How can a small helical protein grip a surface that mixes charged, polar and oily groups? The target, a bacterial DJ-1/PfpI domain-containing protein, presents acids (Glu26, Asp28, Glu63), amides (Asn93, Gln94, Gln163) and nonpolar residues (Pro61, Phe164, Val165) at the same site.

Target sequence: MIYVFMANGFEEVEALATVDFLRRCELDVTSVGIGSRQVTGSHAITVVCDIMDSELSLNHPIETIVLPGGMPGTINLEKSPVVQRLIDYCIDNQILICAICAAPSILGHKNILQGVKATCFPGFENELFGANLSNDYVCHDSNIITAKGVGYVFDFAQVIASQFVPPEKAAEIRRSLQCR

Starting minibinder: GFADVDVEGFNAEELIEFLRALIRAARAGEVDTDDLYKARRAVVDAMPVQDVTPEQRKELNRLIQEVREILRRR

Modelled complex:
Amino acid sequence: MIYVFMANGFEEVEALATVDFLRRCELDVTSVGIGSRQVTGSHAITVVCDIMDSELSLNHPIETIVLPGGMPGTINLEKSPVVQRLIDYCIDNQILICAICAAPSILGHKNILQGVKATCFPGFENELFGANLSNDYVCHDSNIITAKGVGYVFDFAQVIASQFVPPEKAAEIRRSLQCR
Amino acid sequence: GFADVDVEGFNAEELIEFLRALIRAARAGEVDTDDLYKARRAVVDAMPVQDVTPEQRKELNRLIQEVREILRRR
């Protein structure tokens, strides 16, 4: 299962484009609302998630978790005990963690980016404690994928999908979206 | 081949043994990339929700991630 978390103030495009792309790749994606199934993004778009955080179960294998950015969405994700426990679980089980825009700061504050090649939204670099900061748009180092921001959401989603489907399938899906 | 094995209904130990055999064959070059993706996906979809010890779950997660790392390096 791939979990995409959404808290009030989340970046709508980062979250929804990632869900859409991964589902086009025929991956099992569950959207998780923090505190409610109904969450409102940083640009006033309200979505109904598949589940809320209290319904999340470890009974199925977690393939990866996805932390979208946005403000205050990033702050609200970081404050969630469910999100904190899932990050710790992923680290303890060598499960891939994906974060975009401001959300890599959550991983930095947990000191799990020490020596890890990572990127983030401009201005958040000092929050990626101990990271090997990169100018790349998407970084994949260790079990961590990071991306710069919303303009690279399809690059981010394609790198994530390529972990679970053949790269040529992910590339075919990318072309079908009429991406340059 | 490994992609044609029906793992539906396998218990945790059967999935662990299947993944170990898959990894050995993949490292020997005996499983192509597409079959490796399909076999890994079949295990993830068939993974039991009950009668799995914490140790078995940790080993299943480790082996599933090891297959992903093999695929990443191809």

All structures and binding changes here are computed predictions, not measurements. Each step mutates the binder and compares it with the current lead, the best design so far.

## Step 1

Problem: Does Tyr37Leu + Val44Ile + Gln65Leu damage predicted binding?

Solution: It does, severely. In the starting binder's second helix, Tyr37 hydrogen-bonds to the backbone of target Ser162 and Val165 and lies against Phe164 through Pro167, while Val44 meets target Glu63. Gln65, in the third helix, rests on target Gln94. The variant cannot be placed reliably. Leucine lacks tyrosine's ring and hydroxyl, a plausible cost, but any of these mutations could be responsible.

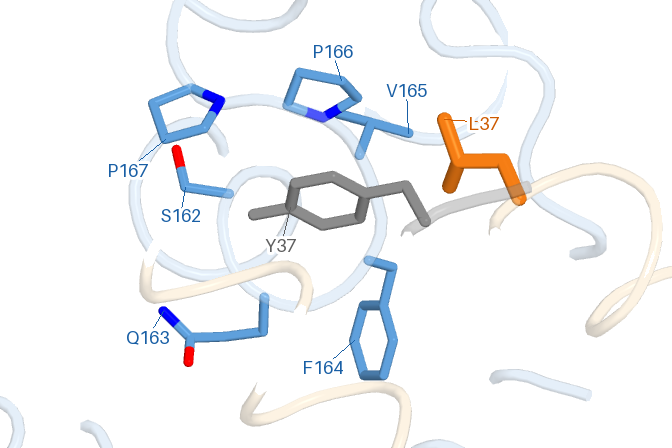
Tyr37Leu beside target Ser162 through Pro167, with the old side chain gray, the new one orange and target residues blue. In every panel, a dashed line is a polar contact in that particular model; the text counts only contacts that most of the models share.

## Step 2

Problem: Good or bad for predicted binding: Met47Trp + Arg72Ser?

Solution: Good, and the pair is carried forward. Binder loop residue 47 contacts target Pro61 before and after, and a broad indole may suit the proline ring better. In the third helix, Ser72 gives up arginine's packing and backbone hydrogen bond with target His140, only grazing it and Gln163. The contacts do not show which mutation helps.

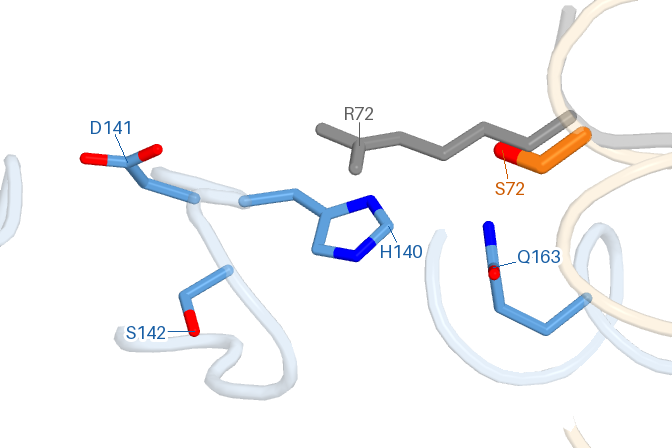
Arg72Ser near target His140 and Gln163.

## Step 3

Problem: What's the likely effect of Arg40Glu?

Solution: Likely a large loss in binding. From the binder's second helix, Arg40 forms a salt bridge with target Glu63 and leans on Phe164. The variant has no dependable bound arrangement, probably because glutamate turns attraction to Glu63 into repulsion.

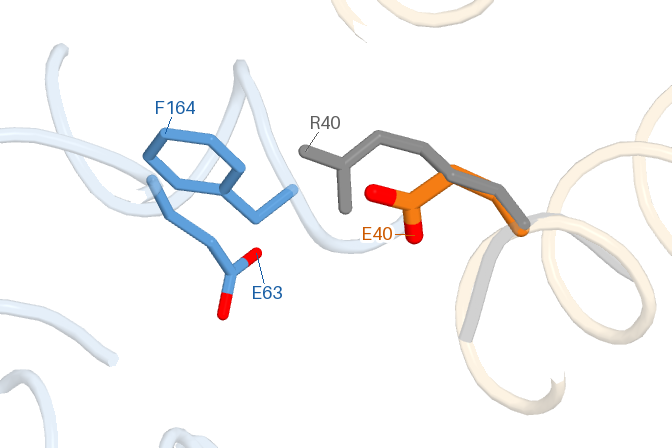
Arg40Glu, laid onto the earlier design's pose, with target Glu63 and Phe164.

## Step 4

Problem: Is Tyr37Lys + Gln65Val expected to harm binding?

Solution: Yes, greatly. In the current lead, Tyr37 covers target Phe164, Val165 and Pro166 and hydrogen-bonds to the Val165 backbone, while Gln65 lies against target Gln94 and Ile95. No convincing complex emerges for the variant. Charged lysine seems ill suited to that oily patch, but position 65 changes too, as in step 1, so the blame cannot be divided.

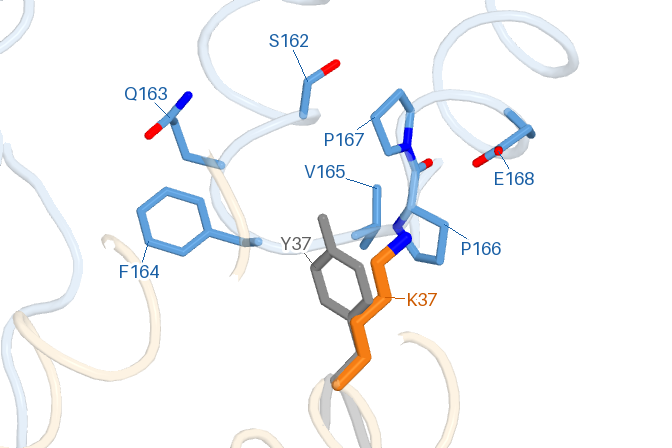
Tyr37Lys, overlaid on the earlier design's pose, beside target Phe164, Val165 and Pro166.

## Step 5

Problem: Does Gln65Trp help or hurt modelled binding?

Solution: It hurts badly. Tryptophan keeps glutamine's contact with target Gln94 but loses Ile95. Elsewhere, binder Asn61 loses its hydrogen bond to target Tyr89, and binder Arg68 leaves target Phe164. The bulky ring may shift the third helix enough to unsettle its neighbors.

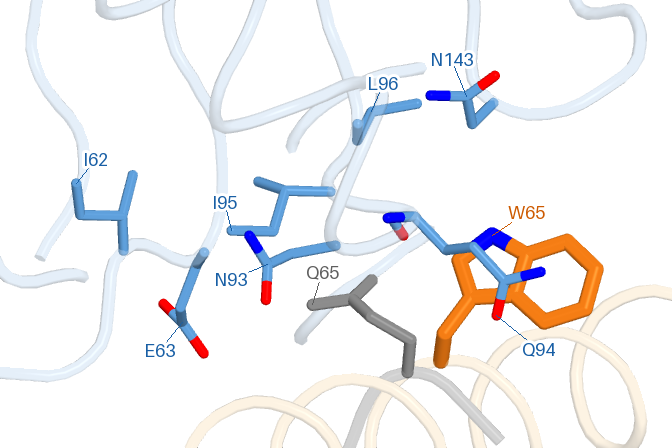
Gln65Trp near target Gln94 and Ile95.

## Step 6

Problem: What is Arg41Gln likely to do?

Solution: It likely weakens binding. In the current lead, Arg41 reaches from the second helix to form salt bridges with target Asp28 and Glu63. Shorter, neutral glutamine makes no lasting contact. As at position 40, positive charge appears to suit this acidic area.

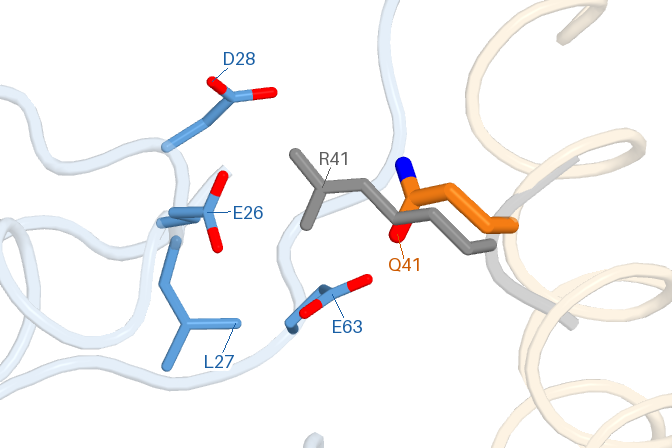
Arg41Gln facing target Glu26, Asp28 and Glu63.

## Step 7

Problem: Does predicted binding suffer with Asn61Gly + Arg68Lys?

Solution: It does, heavily. On the binder's third helix, Asn61 hydrogen-bonds to target Tyr89 and Asn93, while Arg68 hydrogen-bonds to target Gln163 and lies against it, Leu96 and Phe164. The variant's placement is uncertain. Glycine removes a side chain and can loosen a helix, and lysine keeps the charge without arginine's flat, hydrogen-bonding head. Either could matter.

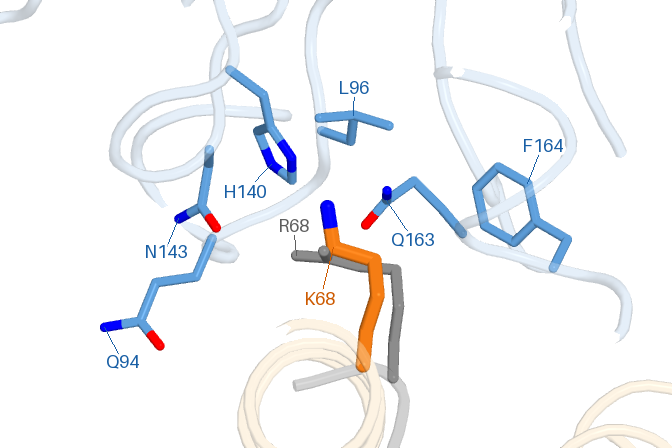
Arg68Lys among target Leu96, Gln163 and Phe164.

## Step 8

Problem: Good or bad for computed binding: Trp47Glu + Lys58Ala?

Solution: Bad. Binder Trp47 rests on target Pro61, whereas Glu47 only brushes Asn59 and His60. In the third helix, Lys58 grazes target Asp92 and Asn93, and Ala58 just Asn93. Binder Arg57 and Ile64 gain contacts with target Asn59 through Pro61, but binder Val44 slips off Pro61. Poorer cover of that proline is a possible cause, though Lys58Ala may contribute.

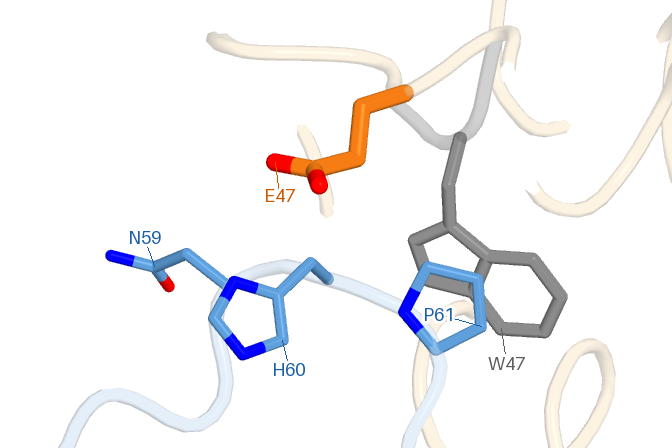
Trp47Glu beside target Asn59, His60 and Pro61.

## Step 9

Problem: What's the likely effect of Arg62His?

Solution: Likely no real change in binding, so the current lead stays. Arg62, in the binder's third helix, hardly reaches target Gln94. Histidine settles against Asn93 and Gln94 and hydrogen-bonds to the Asp92 backbone. These added contacts bring no clear benefit, perhaps because water serves such polar groups equally well.

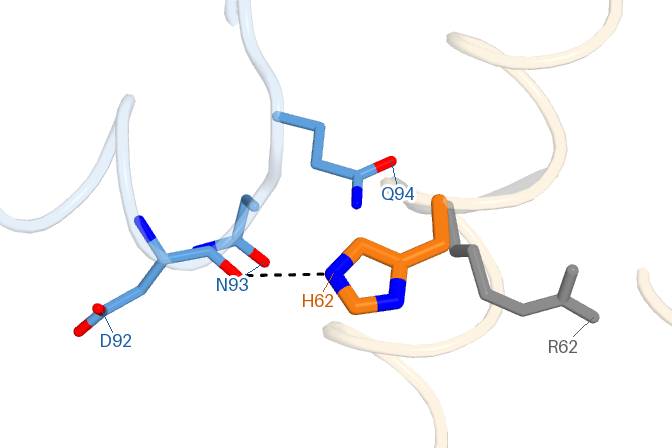
Arg62His near target Asp92, Asn93 and Gln94.

## Step 10

Problem: Does Val44Asn damage modelled binding?

Solution: It does, by a wide margin. Binder Val44 fits against target Pro61 and Glu63, and asparagine trades that packing for a hydrogen bond to Glu63. Binder Arg68 gains a hydrogen bond to target Asn143, while binder Asn61 loses its bond to Asn93. A compact nonpolar group seems more valuable here than a polar bond.

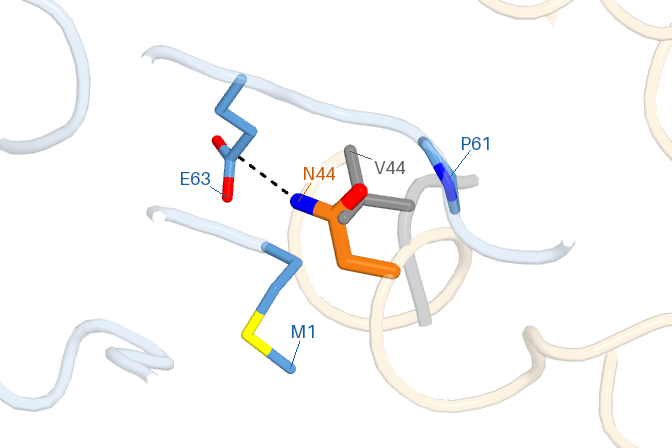
Val44Asn beside target Pro61 and Glu63.

## Step 11

Problem: Is Val49Leu + Gln65Asp good or bad for predicted binding?

Solution: Very bad. Binder loop residue Val49 only skims target Asn59 and His60, while Gln65 sits against target Gln94 and Ile95. The variant yields no trustworthy complex. Short, charged aspartate may be a poor neighbor for Ile95, but Leu49 cannot be ruled out as the cause.

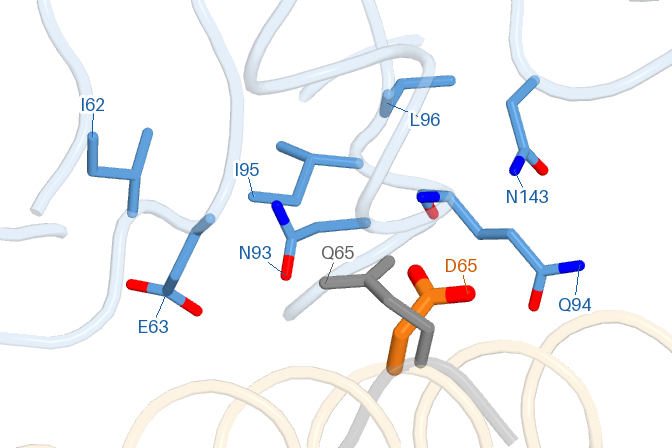
Gln65Asp near target Gln94 and Ile95.

## Step 12

Problem: What is the expected effect of Asn61Tyr?

Solution: An expected gain in binding, and this becomes the current lead. Binder Asn61 hydrogen-bonds to target Tyr89 and Asn93. Tyrosine instead packs against both, reaches Ile95 and hydrogen-bonds to the backbone of target Ile62. Its ring and hydroxyl appear to satisfy oily and polar groups together. Meanwhile, binder Gln65 leaves Ile95, and binder Arg68 exchanges contact with target Phe164 for a hydrogen bond to Asn143.

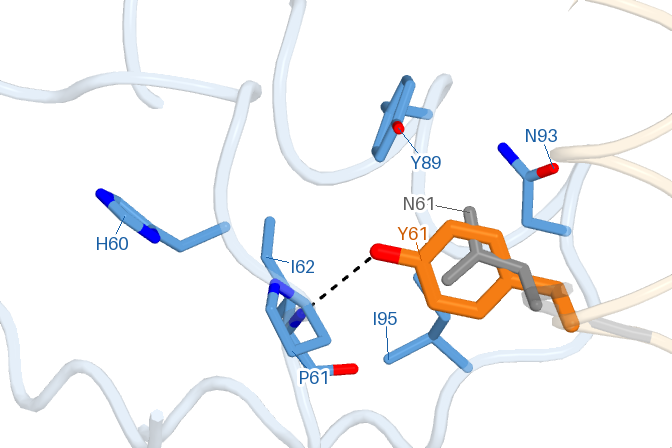
Asn61Tyr among target Ile62, Tyr89, Asn93 and Ile95.

## Step 13

Problem: Is Arg41Phe + Arg68Thr predicted to impair binding?

Solution: It is. Binder Arg41 now hydrogen-bonds to the backbone of target Glu26, whereas phenylalanine leans on Leu27. Thr68 loses arginine's hydrogen bond to target Asn143 and scarcely reaches Gln163. Binder Tyr37 and Arg40 also part from target Pro167 and Phe164, respectively. Removing positive charge near the acids plausibly hurts, as in step 6, but Thr68 may share the cost.

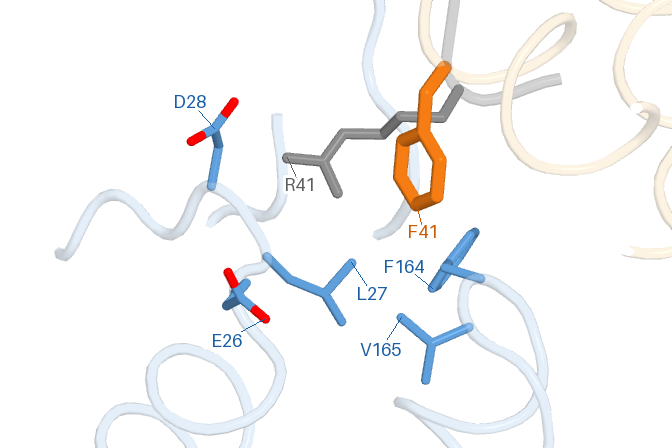
Arg41Phe near target Glu26, Leu27 and Asp28.

## Step 14

Problem: Good or bad for predicted binding: Trp47Glu + Val49Leu + Tyr61Asn?

Solution: Bad, and markedly so. Binder Glu47 abandons target Pro61, and Leu49 has less contact with target Asn59 than valine does. Binder Asn61 restores hydrogen bonds to target Tyr89 and Asn93 but surrenders tyrosine's broader packing and its bond to Ile62. New contacts from binder Arg41, Arg57 and Ile64 do not compensate. Undoing step 12 probably explains part of the loss, and the loop mutations may add to it.

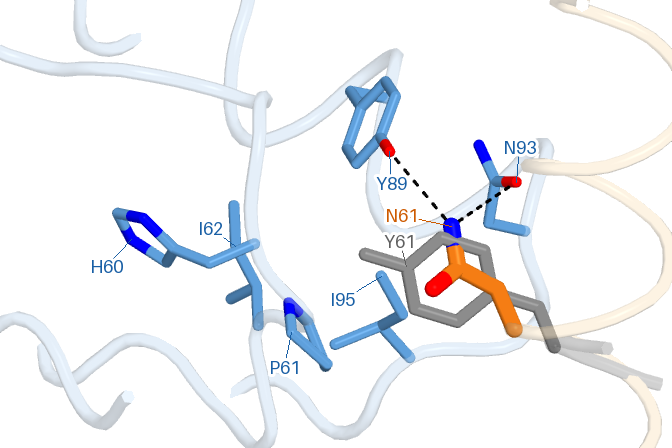
Tyr61Asn beside target Ile62, Tyr89, Asn93 and Ile95.

## Step 15

Problem: What's the likely effect of Leu19Ser + Ala42Gly + Glu69Gln?

Solution: Likely a gain in binding, and all three are kept. These positions lie in the binder's first, second and third helices, respectively, and none holds the target beforehand. Afterward, only Gln69 grazes it, at Asn143. Binder Thr33 gains contact with target Pro166, and binder Arg68 and Leu71 with Phe164, while Tyr37 leaves Pro167 and Arg40 leaves Phe164. The helices may resettle, but the contacts do not clearly explain the gain.

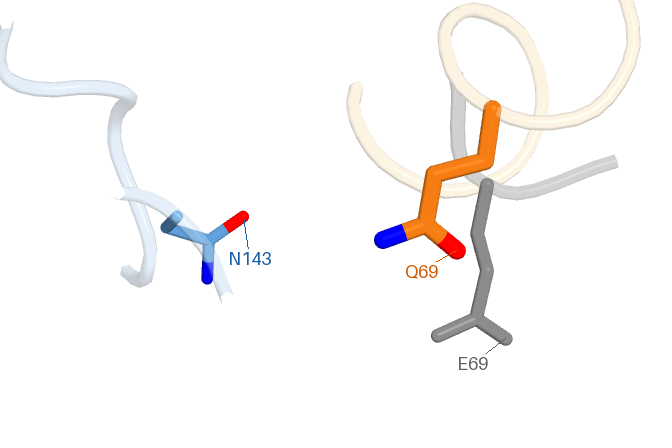
Glu69Gln near target Asn143.

## Step 16

Problem: Does Val52Met damage computed binding?

Solution: It doesn't; predicted binding is about the same, and the current lead stands. Neither side chain at this binder loop position stays in touch with the target, which probably explains the indifference.

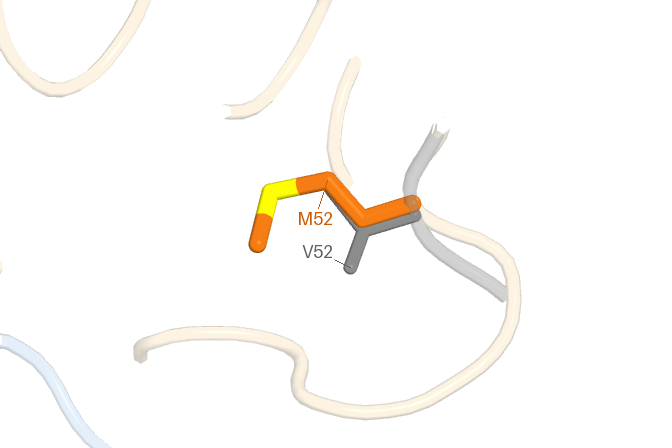
Val52Met, with no target residue close enough to be drawn.

## The resulting design

The best design comes from step 15 and carries Leu19Ser + Ala42Gly + Met47Trp + Asn61Tyr + Glu69Gln + Arg72Ser. Its interface is modelled with confidence, and its predicted binding is far better than the starting binder's.

Final sequence: GFADVDVEGFNAEELIEFSRALIRAARAGEVDTDDLYKARRGVVDAWPVQDVTPEQRKELYRLIQEVRQILSRR

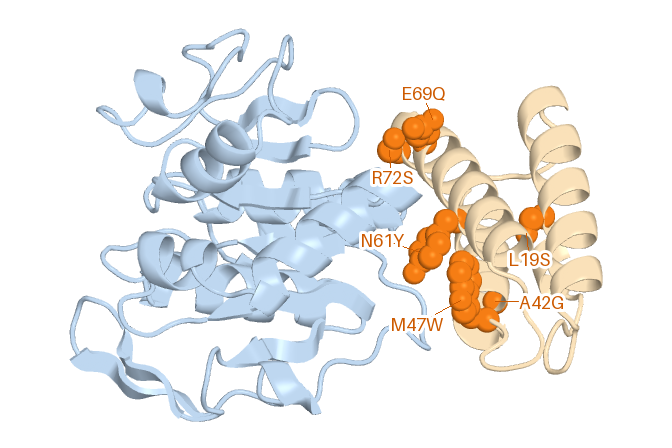
The final complex, with the target pale blue, the binder pale orange and side chains that differ from the start as orange spheres.

## What this target wants

The predictions favor positive charge at binder positions 40 and 41, where arginines pair with target Glu63 and Asp28. They favor compact, nonpolar valine at 44 against target Pro61 and Glu63, and tyrosine at 61 to pack against target Tyr89, Asn93 and Ile95 while bonding to the Ile62 backbone. Glutamine at 65, beside target Gln94, outperforms every variant that replaces it, although only tryptophan is tested alone.

With support only from combined mutations, the predictions also favor keeping binder Tyr37 over target Phe164 through Pro166, Trp47 on target Pro61, and Arg68 by target Asn143, Gln163 and Phe164. The substitutions tried at binder positions 52 and 62 make little difference.

The predictions argue against an acid at binder position 40, loss of charge at 41, a polar replacement at 44 and a bulky ring at 65. On this mixed surface, they favor side chains that match the local charge and shape over ones that merely add a hydrogen bond.